Reshaping a minibinder against a Streptomyces AMIN-like domain

The starting design was a 78-residue minibinder that rested its strands against an AMIN-like domain-containing (lipo)protein from Streptomyces, with its C-terminal end reaching along the surface. All structures and effects described here come from a structure prediction model and may not reflect real binding.

Target sequence, possibly one domain of the protein: MTGSLTDVRTGRHACYDRMVFDIPGMTTDDPALYWVQYVPGFAHPPSQTGIPVDGGAVIEIEFTAPVDDSQYPVRLADPLPGLDFSGYQTFRDAKFGGYYYGGTHIGLGVRAKLPFRVLVLPDRLVVDVAHSW

Starting binder sequence: MKQIVSKGKSKEEALNKLVEKLKKKGYSEEVISSVIDSVNSLPAGMAVQKGQIVLEDEKGRYKIAYIPEPTEEELEEV

Structure prediction before any mutation:
Amino acid sequence: MTGSLTDVRTGRHACYDRMVFDIPGMTTDDPALYWVQYVPGFAHPPSQTGIPVDGGAVIEIEFTAPVDDSQYPVRLADPLPGLDFSGYQTFRDAKFGGYYYGGTHIGLGVRAKLPFRVLVLPDRLVVDVAHSW
Amino acid sequence: MKQIVSKGKSKEEALNKLVEKLKKKGYSEEVISSVIDSVNSLPAGMAVQKGQIVLEDEKGRYKIAYIPEPTEEELEEV
């Protein structure tokens, strides 16, 4: 896997909120590896220092594509650039957790512990979080 | 997003209920076996890439969701 993250986009849908990680050059045959799970709290892996993430629950999203800083400038513990969750039913917050151990770390704050899915598509990784059980 | 949900006092109880729902809805033995394997291998709060989630709440109760393959319309959304 050789692609890099160049943008994060979100959208509101009738049954879920969607987060899209653009990774140009990623294919379904040789995708980024990823790990997505609810965690009790979000932190930088090396220091274990907590990163506040607004919401009733936090999903840690990790994947093996590094961030392309020239196209998507991120700063540790800061909100992801370009996102506004006003009007979203489920998404509340998104924080950058750094790039460590071959993985980019994102903390996604959501209203409550809700079902989610991960889709691997050409050039992008998608996380959908349902509005309800 | 279509989802099939079960609840139980234990992971095993919630899984058994989910399997019965999947059988009633006509899912294949292959799908049901895959769901069983996935749920049994997951820690609470983790999802498989194909949409099974096991959650344990603060009182030790379990919820499991099976999320079928996305529709082509869902794959084309932005």
């Amino acid at each position: 896997m050789t692609g890099s993250l160049t943008d994060v986009r979100t959208g509101r849908h009738a049954c879920y909120d969607r987060m899209v990680f653009d990774i140009p050059g990623m294919t379904t045959d040789d995708p980024a590896l990823y790990w997505v799970q609810y965690v009790p709290g979000f932190a930088h892996p090396p220091s274990q220092t907590g990163i506040p993430v607004d919401g009733g629950a936090v999903i840690e999203i990790e994947f093996t594509a590094p961030v392309d800083d020239s196209q998507y400038p991120v700063r540790l513990a800061d909100p992801l650039p370009g996102l506004d969750f006003s009007g979203y039913q489920t998404f509340r917050d998104a924080k950058f957790g750094g790039y460590y151990y071959g993985g980019t770390h994102i903390g996604l704050g959501v209203r409550a512990k809700l079902p989610f899915r991960v889709l691997v598509l050409p050039d992008r990784l998608v996380v959908d979080v349902a509005h309800s059980w | 997003m279509k989802q099939i949900v079960s609840k139980g006092k234990s992971k095993e109880e919630a899984l058994n209920k989910l399997v019965e729902k999947l059988k009633k809805k006509g899912y294949s033995e292959e799908v049901i076996s895959s769901v069983i394997d996935s749920v049994n291998s997951l820690p609470a709060g983790m999802a498989v890439q194909k949409g099974q989630i096991v959650l344990e709440d603060e009182k030790g109760r379990y919820k499991i969701a099976y999320i079928p393959e996305p529709t082509e319309e869902e794959l084309e959304e932005v």

The binder's Val5, Leu55, Lys63 and Ala65 gathered around the target's Trp133, while its Gly45 formed a backbone hydrogen bond with the target's Tyr38. Near the binder's C-terminus, Glu74 made a salt bridge with the target's Arg117, and Glu77 hydrogen bonded to the target's His13 and Tyr16. Each mutant was built from and compared with the best design so far, called the template.

The first mutant combined Gln3 to Phe, Leu55 to Met and Glu74 to Ile, and was expected to reduce affinity sharply. The model could not place it confidently. The original residues had provided a hydrogen bond to the target's Ser132 backbone, nonpolar contact around its Trp133 and the salt bridge to its Arg117, so there were several possible causes.

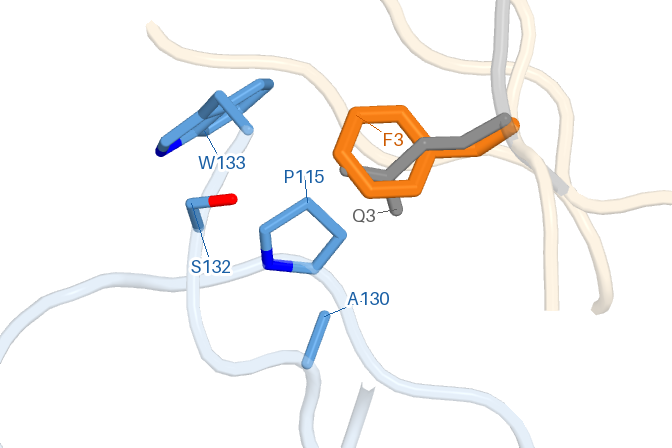
Gln3 to Phe near Pro115, Ala130, Ser132 and Trp133, with the old side chain in gray, the new one in orange and target residues in blue. Only one of the repeated predictions is pictured each time, with dashes for its possible hydrogen bonds; only those that persist from model to model count as bonds in the text.

Ala47 to Gly with Gln49 to Ser was expected to enhance affinity. Ala47 had lain against the target's Phe116, and Gln49 had hydrogen bonded to its Tyr34. Gly47 kept no consistent contact, and Ser49 only brushed the target's Val36 and Phe116. These contacts do not explain the gain, though smaller side chains may have let the strand settle differently. This mutant became the template.

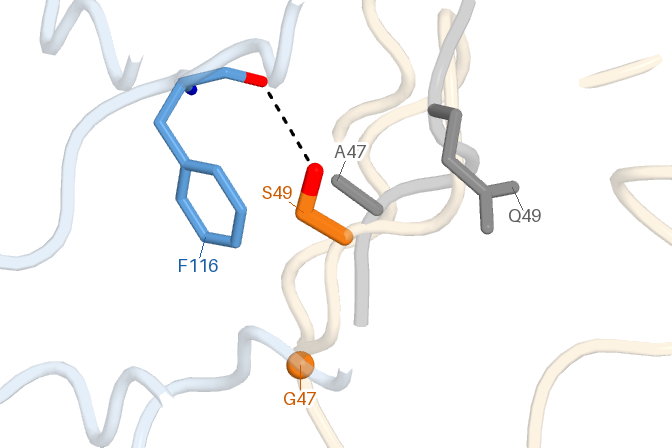
Gln49 to Ser and Ala47 to Gly near the target's Phe116, with the old binder laid onto the new pose.

A large drop in affinity was predicted for Gln3 to Met, Ala65 to Ile and Glu74 to Ile together. No reliable binding position emerged. Ala65 had sat against the target's Pro115 and Trp133, where a branched side chain might not fit, and isoleucine could not supply Glu74's charge. Neither explanation was tested separately here.

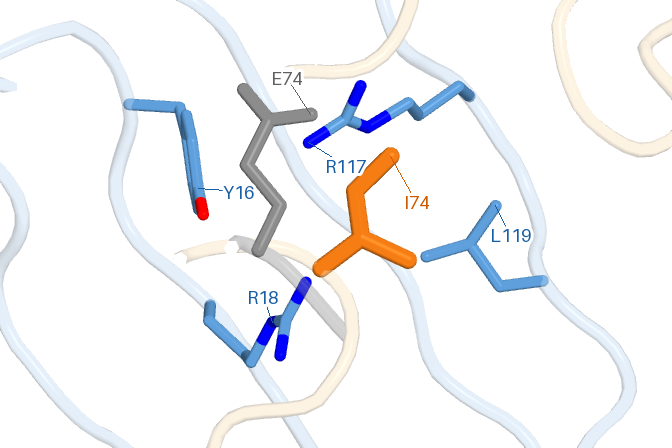
Glu74 to Ile beside the target's Tyr16, Arg18, Arg117 and Leu119.

On its own, Pro70 to Asp was expected to reduce affinity greatly. The proline had rested on the target's Leu119. The aspartate gained a hydrogen bond to the target's Tyr16 and salt bridges to its Arg18 and Arg117, but came close to its negatively charged Asp128, and the binder's Glu74 lost its own bridge. Charge repulsion and the loss of proline's rigidity may have outweighed the new bonds.

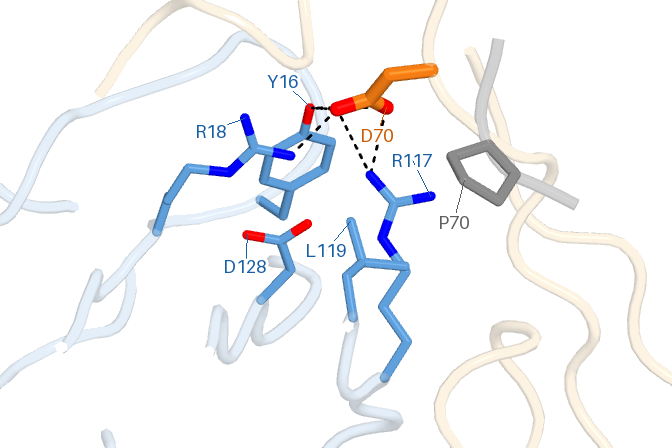
Pro70 to Asp among the target's Tyr16, Arg18, Arg117, Leu119 and Asp128.

Next came Met46 to Asn, Glu56 to Val and Pro68 to Lys, which jointly enhanced the expected affinity. None of the old residues had held a consistent contact. Asn46 now lay along the target's Tyr38, Val39 and Pro40 and made a backbone hydrogen bond with its Lys113, while Lys68 grazed its Arg117. Val56 nestled against the target's Tyr38, Lys113 and Trp133, where aromatic rings and lysine's hydrocarbon stem plausibly suit a nonpolar partner. The binder's Gly47 also gained a backbone bond to the target's Tyr38. All three replacements entered the template.

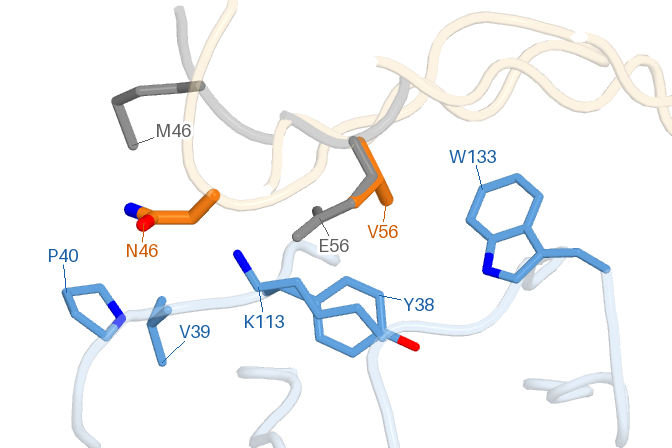
Met46 to Asn and Glu56 to Val near the target's Tyr38, Pro40, Lys113 and Trp133, with the old binder laid onto the new pose.

Pairing Glu74 to Leu with Leu75 to Glu was expected to reduce affinity. Leu74 reached the target's Leu119 but gave up the bonds to its Arg18 and Arg117. Glu75 lost leucine's hold on the target's Leu121 and Arg124, and the binder's Glu77 lost contacts too. Swapping charged and nonpolar neighbors seemed to put each opposite the wrong kind of surface.

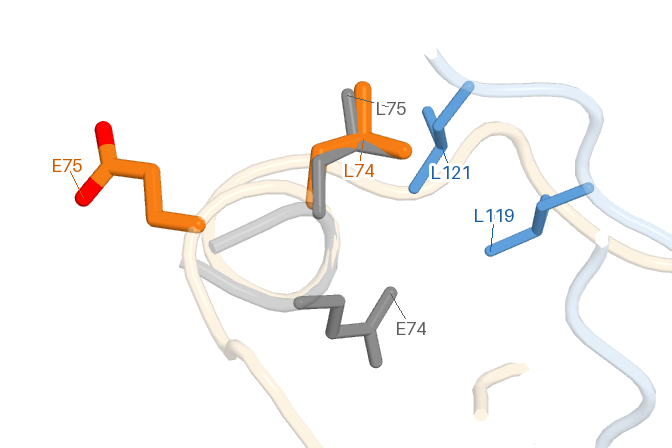
Glu74 to Leu and Leu75 to Glu near the target's Leu119 and Leu121, with the old binder laid onto the new pose.

With Gln3 to Phe and Glu74 to Asn, expected affinity fell. Phe3 traded the hydrogen bond to the target's Ser132 for contact with its Ala130 and Trp133. Asn74 still hydrogen bonded to the target's Arg117 but, being neutral, could not form a salt bridge. The binder's Leu75 also let go, so a disturbed C-terminal end may have offset any benefit from the ring.

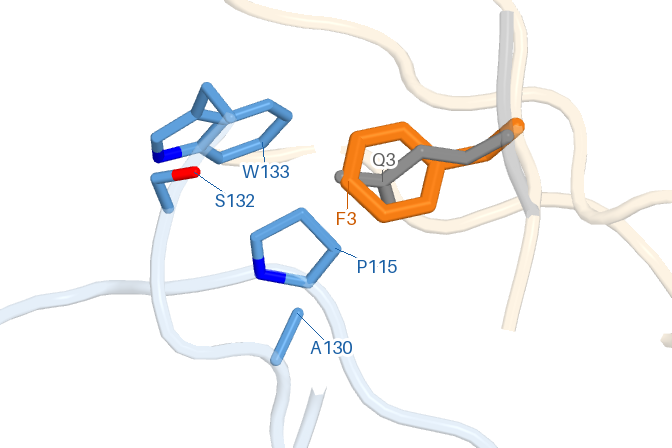
Gln3 to Phe beside the target's Pro115, Ala130, Ser132 and Trp133.

The mutant carrying Val5 to Ser, Ile67 to Gln and Leu75 to Lys was expected to lose much of its affinity. Gln67 and Lys75 kept their predecessors' partners, whereas Ser5 no longer reached the target's Trp133. Losing nonpolar cover on that ring was one likely cost, and placing lysine near the target's Arg124 may have been another.

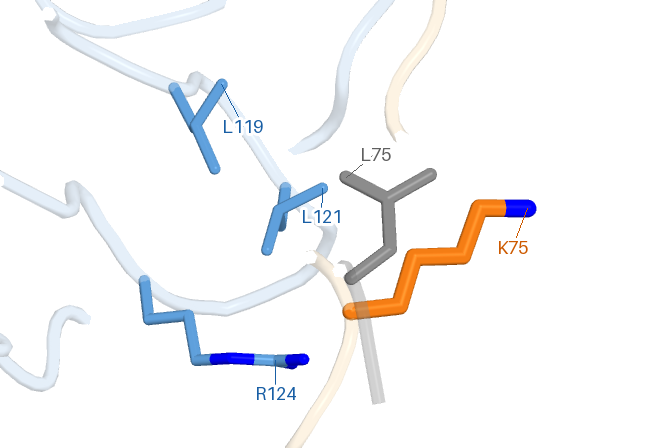
Leu75 to Lys near the target's Leu119, Leu121 and Arg124.

Ala65 to Trp alone brought a steep fall in predicted affinity. The model found no convincing arrangement for the complex. Alanine's methyl group had fitted against the target's Pro115 and Trp133, and a bulky indole probably had no room there.

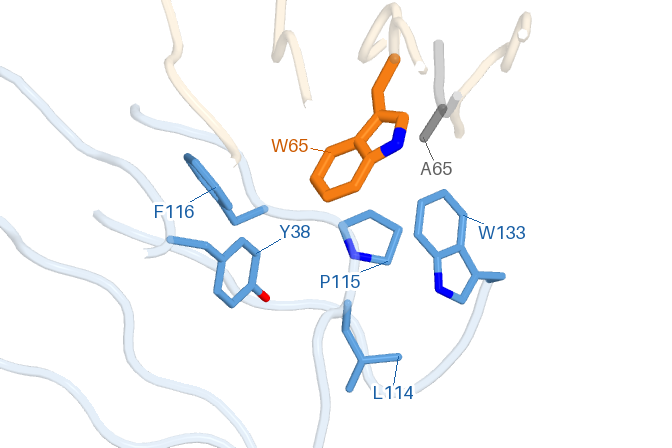
Ala65 to Trp among the target's Tyr38, Leu114, Pro115, Phe116 and Trp133.

The single replacement Gln3 to Met was expected to enhance affinity. Methionine gave up the hydrogen bond to the target's Ser132, stayed against its Pro115 and added contact with its Trp133. A flexible, nonpolar chain apparently suited these rings better than an amide, which suggested that the earlier mutant containing Met3 had suffered from its other replacements. Met3 joined the template.

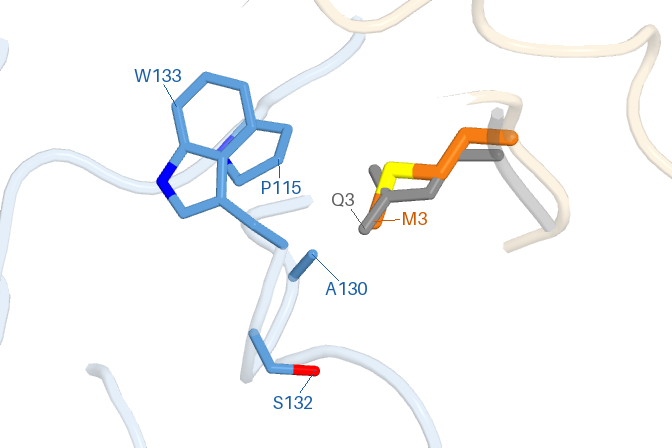
Gln3 to Met beside the target's Pro115, Ala130, Ser132 and Trp133.

Pro70 to Phe plus Glu74 to Leu lowered the expected affinity. Like the proline, Phe70 made only glancing contact. Leu74 leaned on the target's Arg117 and Leu119 but lacked the salt bridge and the backbone bond to its Arg18. Nonpolar contact again seemed a poor substitute for glutamate, although the lost proline may also have mattered.

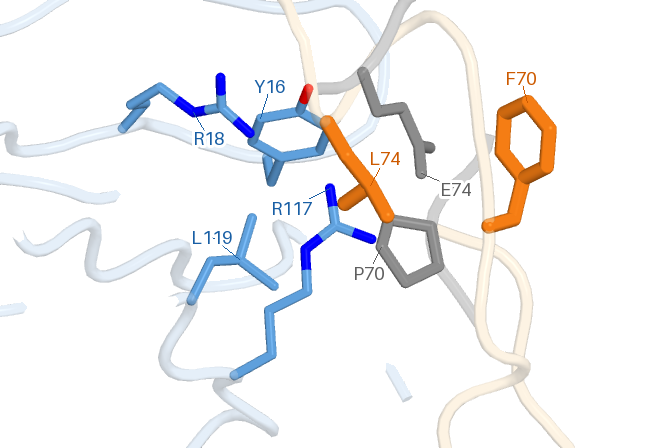
Glu74 to Leu and Pro70 to Phe near the target's Tyr16, Arg18, Arg117 and Leu119.

Together, Gly45 to Glu, Val48 to Glu and Asp57 to Arg were expected to enhance affinity. The contacts offered little explanation. Glu45 lost a faint touch on the target's Lys113, Glu48 only skimmed its Gln37 and Phe116, and Arg57 kept aspartate's backbone bond to its Lys113. The replacements may have acted on the binder's own shape or charge distribution, and all three were carried forward.

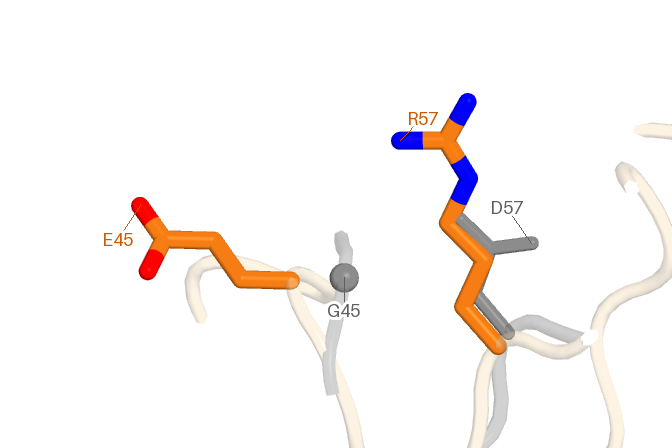
Asp57 to Arg and Gly45 to Glu, with no target residue close enough to be drawn.

Glu58 to Phe left the expected affinity essentially unchanged. Glutamate had lain against the target's Lys113, and phenylalanine just grazed it, suggesting that this contact contributed little. The template kept Glu58.

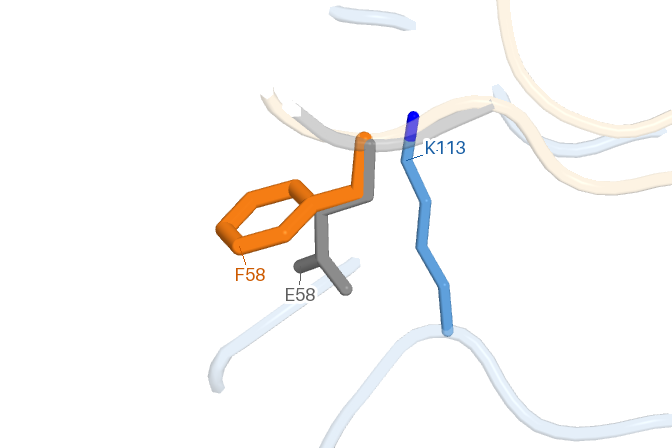
Glu58 to Phe near the target's Lys113.

For Glu58 to Gly, Ile67 to Leu and Leu75 to Phe, the prediction was reduced affinity. Gly58 lost touch with the target's Lys113, while Leu67 stayed on its Arg117. Phe75 exchanged a backbone bond to the target's Arg124 for contact with its Leu119 and Leu121. The binder's Glu77 moved from the target's His13, Tyr16 and Arg18 to its Arg9 and Arg124, perhaps a poorer anchorage.

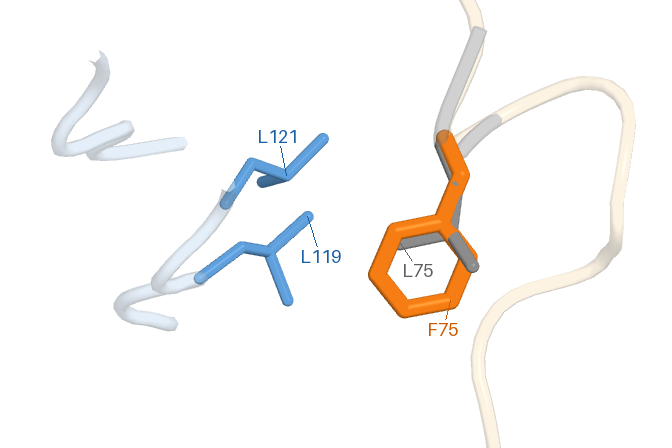
Leu75 to Phe beside the target's Leu119 and Leu121.

Val56 to Ile with Ile67 to Gln was expected to reduce affinity. Ile56 touched the same residues as valine, so its extra carbon gained no new partner. Gln67 traded contact with the target's Arg117 for a hydrogen bond to its Phe116 backbone, and the binder's Met1 slipped off the target's Pro115. The new bond may not have repaid the lost nonpolar contact.

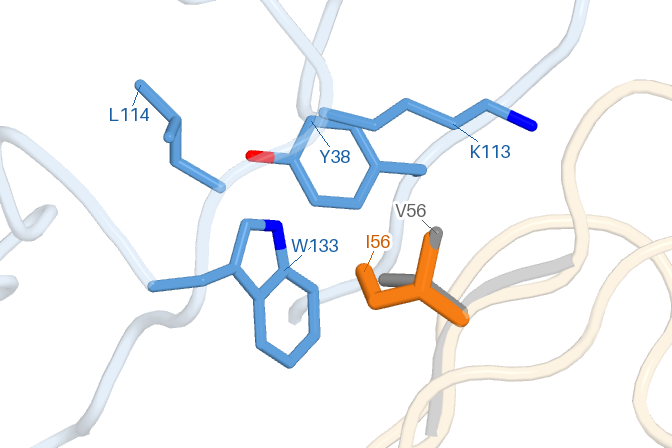
Val56 to Ile against the target's Tyr38, Lys113, Leu114 and Trp133.

Expected affinity dropped sharply with Asn46 to Gly and Ala65 to Val. Gly46 lost asparagine's contact with the target's Tyr38 and the backbone bond to its Lys113. Val65 still met the target's Pro115 and Trp133, but even this modest enlargement may have crowded them. The two effects could not be separated.

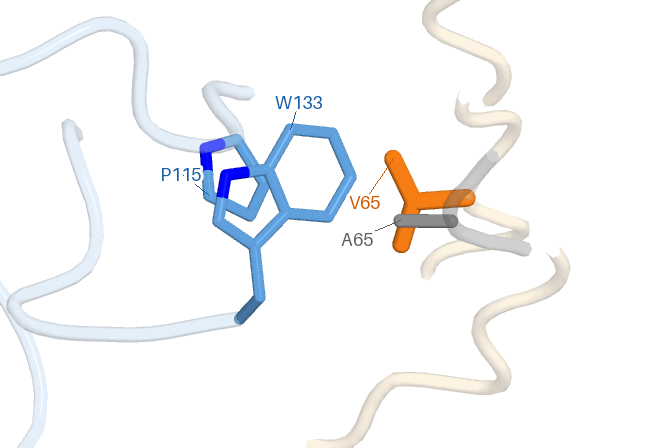
Ala65 to Val against the target's Pro115 and Trp133.

Ala65 to Glu, by itself, was expected to reduce affinity drastically. The binder's position became uncertain. Glutamate would bring both bulk and charge against the target's Pro115 and Trp133. Every larger residue tried here had come with a large predicted loss, pointing to a tight space.

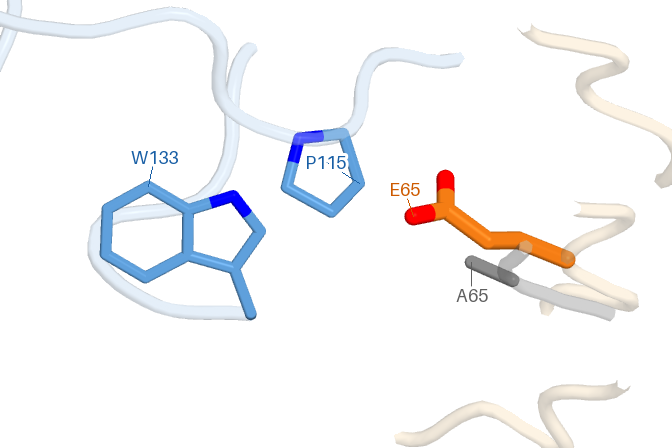
Ala65 to Glu beside the target's Pro115 and Trp133.

Combining Met1 to Leu, Glu48 to Leu and Leu75 to Phe was expected to weaken affinity greatly. Leu1 kept most of methionine's partners but exchanged the target's Pro115 for its Asp128. Leu48 rested on the target's Gln37, and Phe75 again met its Leu119 and Leu121. Elsewhere, the binder's Asn46 and Arg57 both lost their backbone bonds to the target's Lys113, so a shift at that edge may have outweighed the added nonpolar contact.

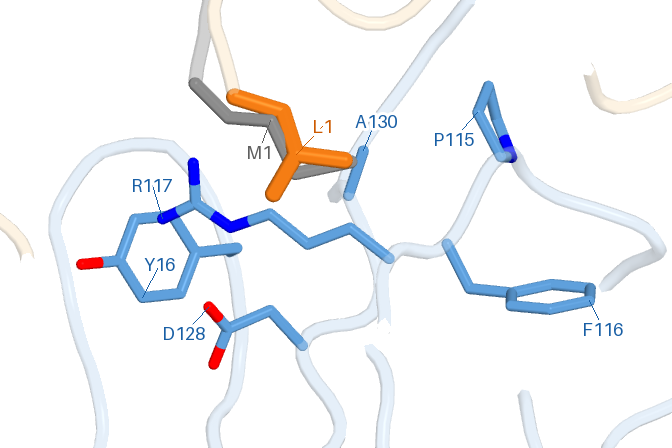
Met1 to Leu among the target's Tyr16, Pro115, Phe116, Arg117, Asp128 and Ala130.

The best design was therefore the template completed by Glu45, Glu48 and Arg57, which also carried Met3, Asn46, Gly47, Ser49, Val56 and Lys68. Its interface was modelled with confidence, and its expected affinity was far above that of the starting design.

Final binder sequence: MKMIVSKGKSKEEALNKLVEKLKKKGYSEEVISSVIDSVNSLPAENGESKGQIVLVREKGRYKIAYIKEPTEEELEEV

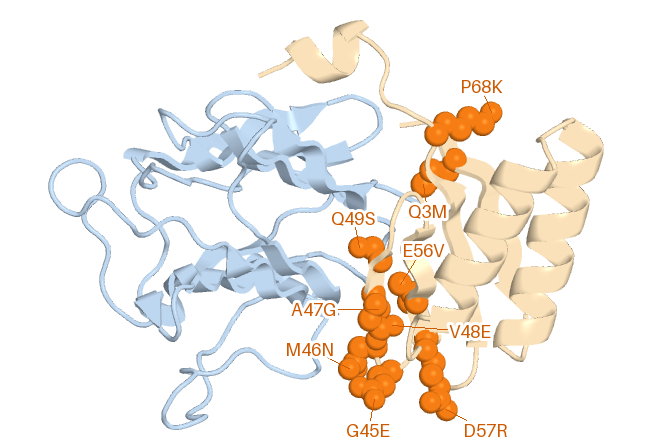
The final complex, with the target in pale blue, the binder in pale orange and side chains that differ from the start as orange spheres.

Overall, the predictions favored close nonpolar cover of the target's Pro115, Trp133 and Tyr38, supplied by the binder's Met1, Met3, Val5, Val56 and Ala65. The clearest evidence, from single replacements, was for flexible methionine at position 3 and small alanine at 65. Beside that patch, the favored design had small residues at 47 and 49, and backbone bonds from Gly47 to the target's Tyr38 and from Asn46 and Arg57 to its Lys113. Toward the C-terminus, it kept nonpolar Ile67 and acidic Glu74 at the target's Arg117, leucine at 75, and Glu77 bonded to the target's His13, Tyr16 and Arg18.

The predictions argued against bulk or charge at binder position 65, and against aspartate at 70, near the target's Asp128. They also disfavored removing the charge at 74, putting polar residues at 5 or 67, and replacing Leu75, although those changes were only tried in combinations.